The target was a ferritin-like domain-containing protein from Jatrophihabitans sp.

Target sequence: MGDEDMDVEAVRKQLSVAVSQQLGSMVSLTVLAGSLRGAAYVGLKLRLREFAVAEVTDTERLVEMFCALGGQLQPMEVPPPPSTDSATALKEFIERDKQVMASLHAVIPHSGQEPQSEALEHLVEHVLLRKQEQLDFLLLAQD

Starting minibinder sequence: SSEEEKLKKDIKLVKKLIKYFKKELKELEENGGPGDKSSKNMQKLTKKQIKQLEEVLKELKKEQ

Predicted complex (target, then binder):
């Protein structure tokens, strides 16, 4: 019964952190899609729009799961504006999004083996995969 | 100069993106079936993105 069931309190606590960071990531992607400058970045801006739309859907699903588990949404903070230097702005976003991925990943050890835990793990893994694909694309702009 | 280094980086980035999208297009063409409208729409969009990037590259090279 113990380790086979979700540690609901631990999941709520960790998912609260992850959801807050994910909301910030969603806003940051949207701002980045609109604010990147330079003709060389036109291809990135098109994909950043697509990434931002996908993150809205993933964020909604994470919030839905969080609330279903009895989580209470906390006040939301607006992320700081990106650097005016496009390469720096991308680097800053990549590093923050790696932290979001770590927070999402930290939810999984608190899940159990029951169907609700399987649903939680599948959702988190789906979000992580999408974020990794986005980061792999953005890393093309890094050396 | 700082501006010359930035131009070199910009050209390098655009070349990487063209290569990336060409690979994506090849995979879409190999994996899509004749009735897969979603795949065909993505191929069309990807071709437009490649063409746009090739124009950007051409303009950047004029500044070298």
């Amino acid at each position: 019964m113990g380790d086979e069931d979700m540690d609901v309190e631990a999941v709520r606590k960790q998912l609260s952190v992850a959801v807050s960071q994910q909301l910030g990531s969603m806003v940051s992607l949207t701002v980045l899609a609109g604010s990147l400058r330079g003709a060389a970045y036109v291809g990135l801006k098109l994909r950043l729009r697509e990434f931002a739309v996908a993150e809205v859907t993933d964020t909604e699903r994470l919030v839905e799961m969080f609330c279903a588990l009895g989580g209470q949404l906390q006040p939301m903070e607006v992320p700081p504006p990106p650097s005016t230097d496009s390469a720096t702005a991308l680097k800053e976003f990549i590093e923050r999004d790696k932290q979001v991925m770590a927070s999402l990943h930290a939810v999984i050890p608190h899940s159990g083996q029951e169907p609700q835990s399987e649903a939680l793990e599948h959702l988190v893994e789906h979000v992580l995969l999408r974020k990794q694909e986005q980061l792999d694309f953005l890393l093309l702009a890094q050396d | 100069s700082s501006e010359e280094e930035k131009l070199k980086k910009d050209i390098k980035l655009v070349k990487k993106l063209i290569k990336y999208f060409k690979k994506e297009l090849k995979e879409l063409e190999e994996n899509g079936g004749p009735g897969d409208k979603s795949s065909k729409n993505m191929q069309k969009l990807t071709k437009k993105q490649i063409k746009q990037l090739e124009e950007v590259l051409k303009e950047l090279k004029k500044e070298q």

All structures and binding changes described here came from a model's predictions for each variant, and none was measured.

## Design 1: D10N, Y20F, L60F

Owing to D10N, Y20F and L60F, the complex was predicted to weaken. In the binder's first helix, Asp10 had rested against target Ala40, and Tyr20 against target Phe137 and Leu140. Leu60, in its second helix, had only grazed Ala40. The variant could not be placed reliably, so the responsible mutation was unclear. The starting sequence remained the template, the best design so far and the base for further mutations.

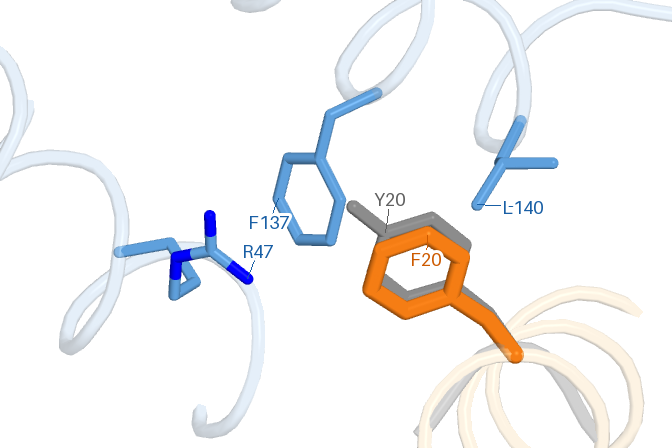
Y20F near target Arg47, Phe137 and Leu140, overlaid on the earlier pose, with the old side chain gray, the new one orange and target residues blue. Here and below, any dashes link polar atoms that lie close in one sampled model; some don't hold up in repeat predictions, and the text doesn't count them.

## Design 2: L13A, E24W, L45H

For the L13A, E24W and L45H variant, predicted binding deteriorated. Binder Leu13 had nestled against target Ala40, Tyr41 and Ala141, binder Glu24 had formed a salt bridge with target Arg47, and binder Leu45 had just reached target Glu50. No dependable pose emerged, but alanine offers less nonpolar surface and tryptophan cannot supply the negative charge, so either loss may have mattered.

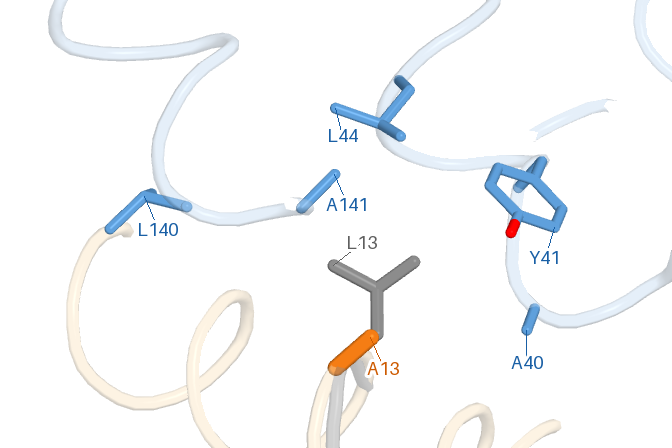
L13A overlaid on the earlier pose, beside target Ala40, Tyr41, Leu44 and Ala141.

## Design 3: F21T, L45H

Once F21T and L45H were in the sequence, computed affinity was lower. The ring of binder Phe21 had lain against target Arg47 and Phe137, whereas binder Leu45 was peripheral. A small, polar threonine probably could not replace that ring, although the new geometry was uncertain and L45H may have contributed. The template stayed unchanged.

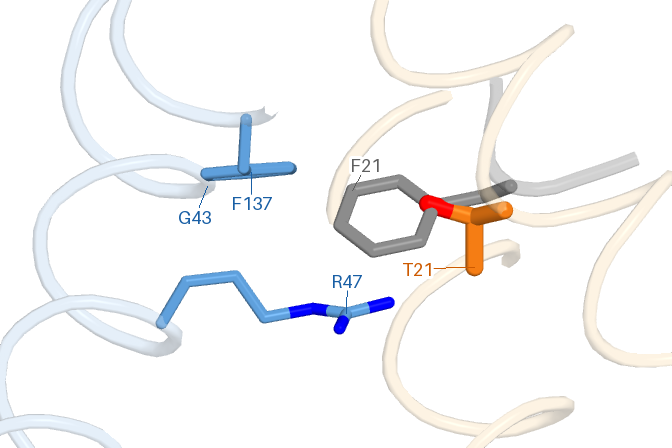
F21T with target Gly43, Arg47 and Phe137.

## Design 4: Y20L

The model said Y20L strengthened the interface. Binder Leu20 kept the tyrosine's contacts with target Phe137 and Leu140 and also reached Ala141. Nearby, binder Leu13 gained contact with target Leu44, and binder Leu17 with target Gly43. Binder Lys16 lost its hydrogen bond to the backbone of target Leu140 and settled against target Asp143.

A smaller aliphatic side chain plausibly let the first helix sit more snugly on this nonpolar patch. Y20L entered the template.

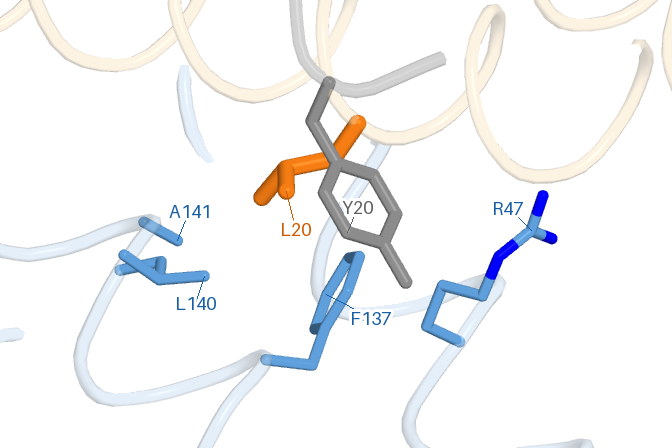
Y20L with target Phe137, Leu140 and Ala141.

## Design 5: K12R, L17M, Q52N

The K12R, L17M and Q52N variant was predicted to be a far worse binder than the template. Binder Leu17 had sat centrally, against target Gly43, Leu44 and Phe137. Binder Lys12 had only brushed target Asp143, as binder Gln52 had target Val42 and Leu46. That made the loss of leucine's branched shape a reasonable suspect, but there was no trustworthy pose to check it against.

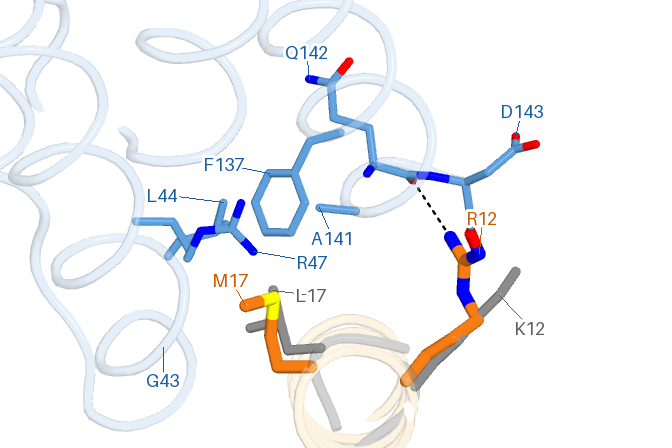
L17M and K12R with target Gly43, Leu44, Phe137 and Asp143.

## Design 6: L13Y, E24Q

Following L13Y and E24Q, the modelled complex showed severely impaired binding. Binder Leu13 had fitted among target Ala40, Tyr41, Leu44 and Ala141, where tyrosine may have been too bulky. Glutamine also removed the charge that binder Glu24 had paired with target Arg47. The binder's placement was unresolved, and the two effects could not be separated.

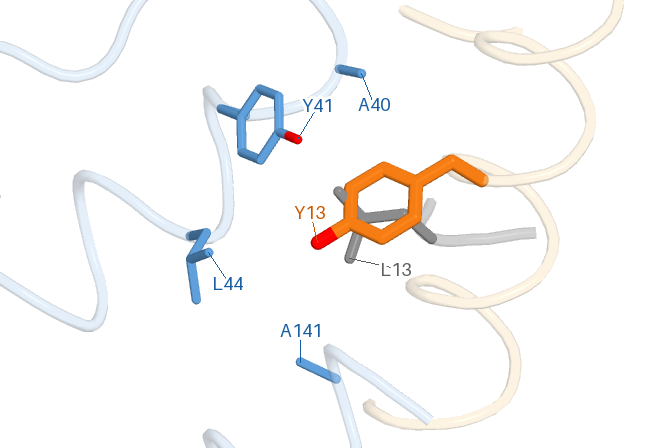
L13Y among target Ala40, Tyr41, Leu44 and Ala141.

## Design 7: V14P, K16E

Owing to V14P and K16E, the predicted complex weakened sharply and had no reliable arrangement. Binder Val14 had touched target Ala40, and binder Lys16 had hydrogen-bonded to the backbone of target Asp143. Proline lacks the backbone NH that a helix needs and may have distorted the main binding helix, while glutamate would have put a negative charge near an acidic residue.

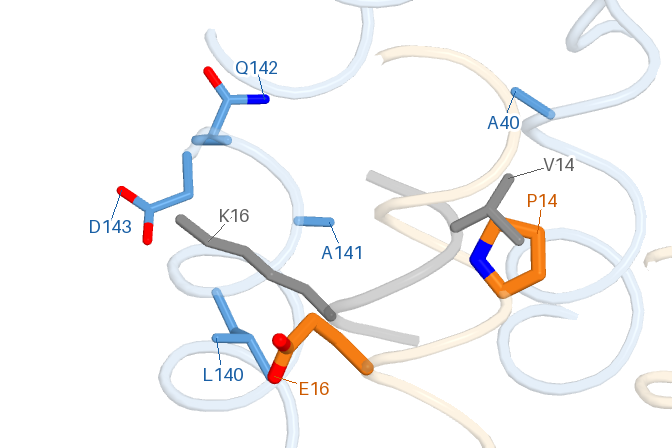
K16E and V14P with target Ala40, Leu140, Ala141 and Asp143.

## Design 8: Q49E

For the Q49E variant, binding was predicted to deteriorate greatly. Gln49, on the binder's second helix, had leaned on target Leu46 and hydrogen-bonded to target Arg47. Glutamate might have paired with that arginine, but it also risked repulsion from target Glu50. Without a credible pose, the contacts did not explain the loss. The template still carried only Y20L.

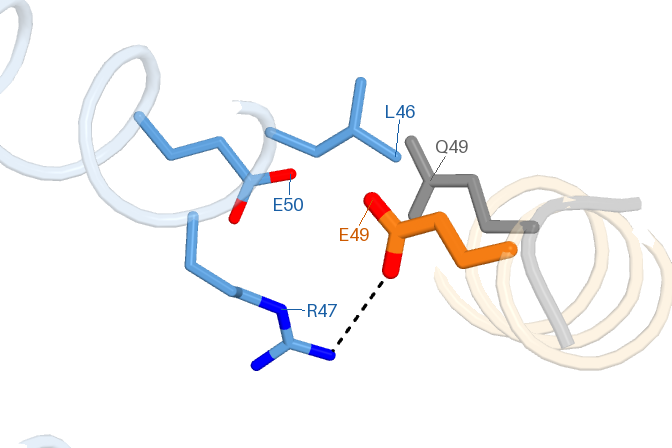
Q49E with target Leu46, Arg47 and Glu50.

## Design 9: L20A, L53Y

Once L20A and L53Y were introduced, expected affinity was much lower. Binder Leu20 had covered target Phe137, Leu140 and Ala141, a span probably beyond alanine's reach. Binder Leu53 had skimmed target Gly43, where a tyrosine could have crowded the target's backbone. Both explanations remained inferences, since the model could not position the variant with confidence.

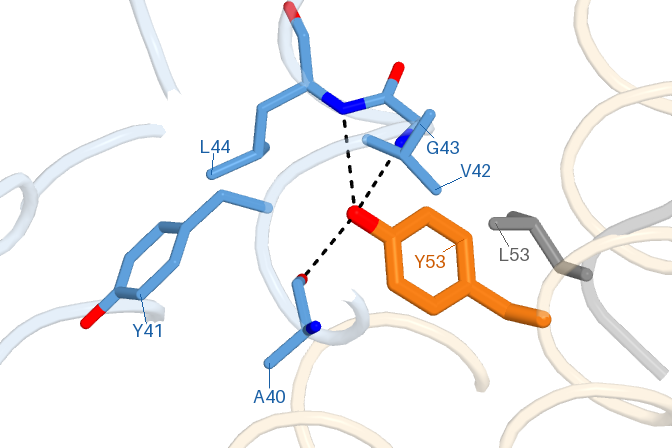
L53Y with target residues Ala40 through Leu44.

## Design 10: K16T, Q52L

According to the model, K16T and Q52L strengthened the interface. Binder Lys16 had engaged target Asp143, including a hydrogen bond to its backbone, while the shorter Thr16 rested on target Ala141 instead. Binder Leu52 sat against target Val42, which glutamine had scarcely reached.

Both changes appeared to favor close nonpolar contact, though neither was tested alone. They joined Y20L in the template.

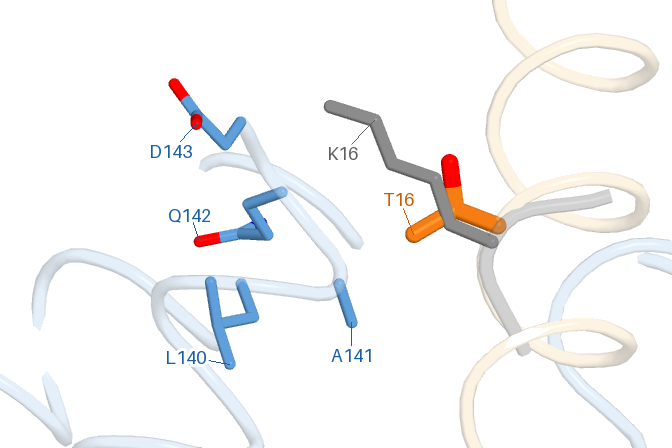
K16T with target Leu140, Ala141, Gln142 and Asp143.

## Design 11: Q49R

The Q49R variant was modelled as a worse binder than the template. Binder Arg49 kept the contact with target Leu46 and formed a salt bridge with target Glu50. However, it gave up glutamine's hydrogen bond to target Arg47 and brought a positive charge close to that residue. The new salt bridge apparently did not cover those costs.

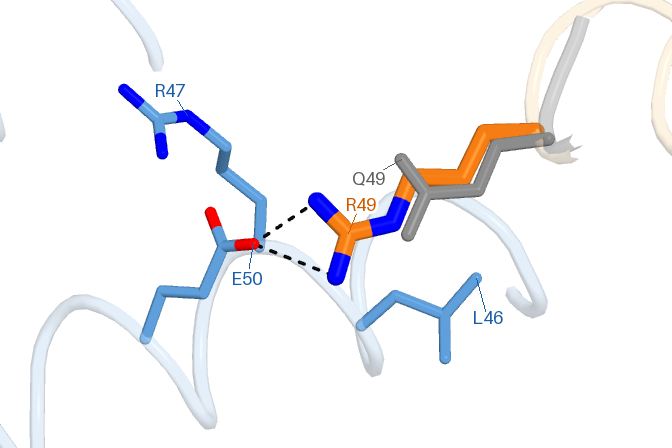
Q49R with target Leu46, Arg47 and Glu50.

## Design 12: V14Y, F21Y, E24D

Following V14Y, F21Y and E24D, predicted binding was badly impaired, with no clear pose. Binder Val14 had met target Ala40, and binder Phe21 had lain on target Gly43 and Arg47, so tyrosines may have added bulk or a hydroxyl where there was little room. Aspartate kept the charge of binder Glu24 but may have been too short for its salt bridge to Arg47.

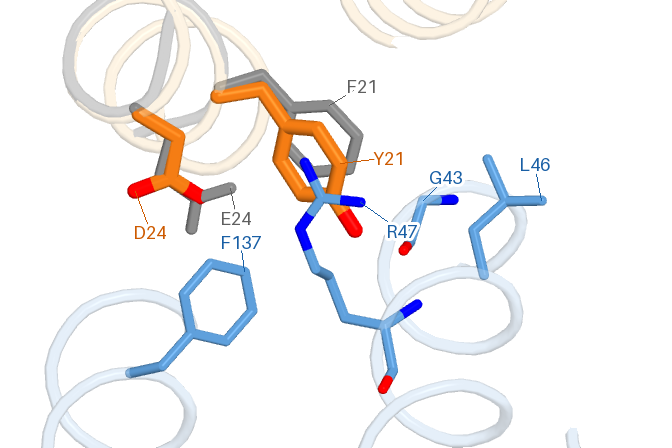
F21Y and E24D overlaid on the earlier pose, near target Gly43, Leu46, Arg47 and Phe137.

## Design 13: L17D, L52M

Owing to L17D and L52M, the complex was computed to weaken greatly. Binder Leu17 had occupied the uncharged surface formed by target Gly43, Leu44 and Phe137, and binder Leu52 had contacted target Val42. Burying a carboxylate without a partner is costly, so L17D seemed the likelier cause, although it was not isolated and the new contacts were unknown.

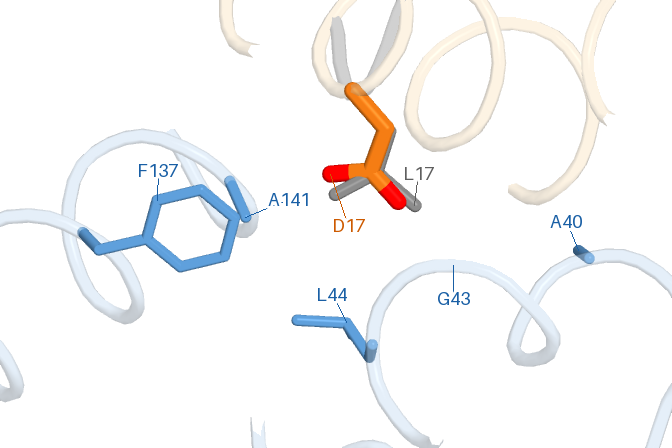
L17D overlaid on the earlier pose, near target Gly43, Leu44 and Phe137.

## Design 14: D10F, T16M

For the D10F and T16M variant, modelled binding deteriorated steeply. Binder Asp10 and Thr16 had rested on target Ala40 and Ala141, respectively. Both replacements were more hydrophobic but also larger, and may have held the helix away from these small residues. The model found no convincing placement, and the template was kept.

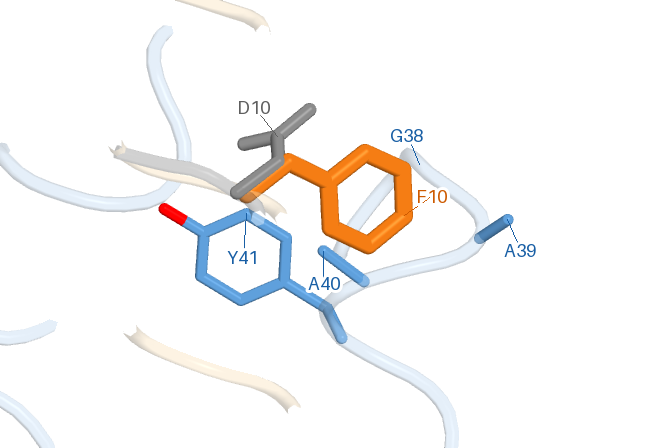
D10F overlaid on the earlier pose, beside target Gly38, Ala39, Ala40 and Tyr41.

## Design 15: K12E, Q49D

Once K12E and Q49D were in place, predicted affinity was far lower. In the template, binder Lys12 had donated a hydrogen bond to the backbone of target Asp143, which a glutamate side chain could not do. Aspartate may also have fallen short of target Leu46 and Arg47, both of which binder Gln49 had reached. The pose was too uncertain to confirm either idea.

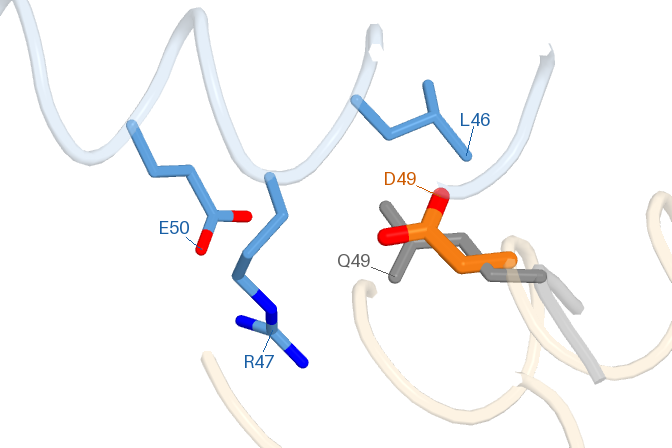
Q49D with target Leu46, Arg47 and Glu50.

## Design 16: L45I, Q49E

The model said L45I and Q49E greatly strengthened the interface. Binder Glu49 stayed against target Leu46 and replaced the hydrogen bond to target Arg47 with a salt bridge, despite the like charge of target Glu50 nearby. Binder Glu24 also gained packing contact with Arg47. Neither leucine nor isoleucine at binder position 45 made lasting contact with the target.

Q49E alone had been strongly unfavorable in design 8, so the salt bridge could not be the whole explanation. Its value may have depended on Ile45, on the intervening K16T and Q52L, or on both. L45I and Q49E were carried forward together.

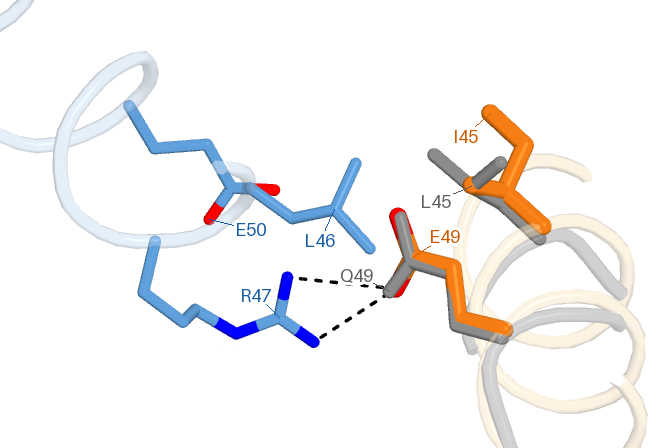
Q49E and L45I with target Leu46, Arg47 and Glu50.

## Design 17: L13Q, T16L

The L13Q and T16L variant was expected to be a much worse binder than the template, and its position on the target was unsettled. Glutamine put a polar amide where binder Leu13 had met target Ala40, Tyr41, Leu44 and Ala141, probably a poor match. Binder Thr16 had only lightly touched target Leu140 and Ala141 in this template, but a larger leucine could still have crowded them.

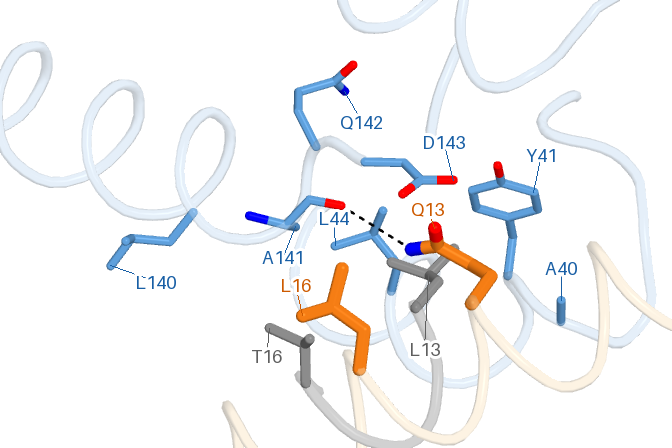
L13Q and T16L with target Ala40, Tyr41, Leu44, Leu140 and Ala141.

## Design 18: L20M, M42K, L57F

Following L20M, M42K and L57F, the complex showed improved predicted binding. Binder Met20 covered target Phe137, Leu140 and Ala141, just as leucine had. Binder positions 42 and 57 made no persistent target contact before or after, and binder Glu24 lost its extra packing against target Arg47 while keeping the salt bridge. These contacts did not account for the gain. All three mutations were retained.

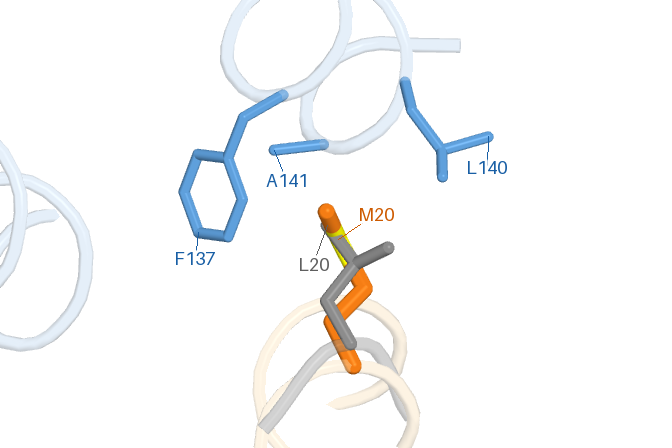
L20M with target Phe137, Leu140 and Ala141.

## What the predictions favored

Design 18 was the best overall, with a confidently modelled interface and far better predicted binding than the start. It differed from the starting sequence by K16T, Y20M, M42K, L45I, Q49E, Q52L and L57F.

Final sequence: SSEEEKLKKDIKLVKTLIKMFKKELKELEENGGPGDKSSKNKQKITKKEIKLLEEVFKELKKEQ

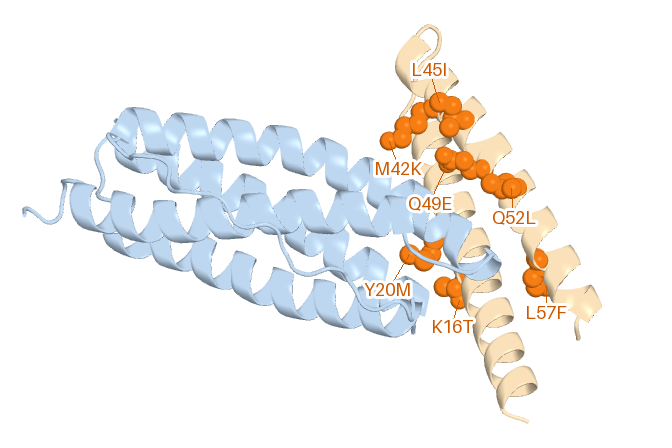
The whole final complex, with the target pale blue, the binder pale orange and side chains that differ from the start as orange spheres.

The predictions favored a closely fitting nonpolar face on the binder's first helix. Leu13 and Leu17 formed its center around target Leu44, with Phe21 over target Gly43 and Arg47. Binder position 20 suited leucine or methionine against target Phe137, Leu140 and Ala141, and compact residues at binder positions 10, 14 and 16 suited the target's alanines. On the second helix, Leu52 and Val56 extended this face to target Val42 and Ala39.

The favored polar contacts ran from binder Lys12 to the backbone of target Asp143, and from binder Glu24 and Glu49 to target Arg47. Glu49 was favored only in a sequence that also held Thr16, Ile45 and Leu52.

The predictions disfavored arginine at binder position 49. More tentatively, because these mutations came in groups, they argued against replacing Leu13, Leu17, Phe21 or Glu24, shrinking position 20 to alanine, adding bulk opposite target Ala40 or Gly43, placing acidic residues near target Asp143, and putting proline in the first helix.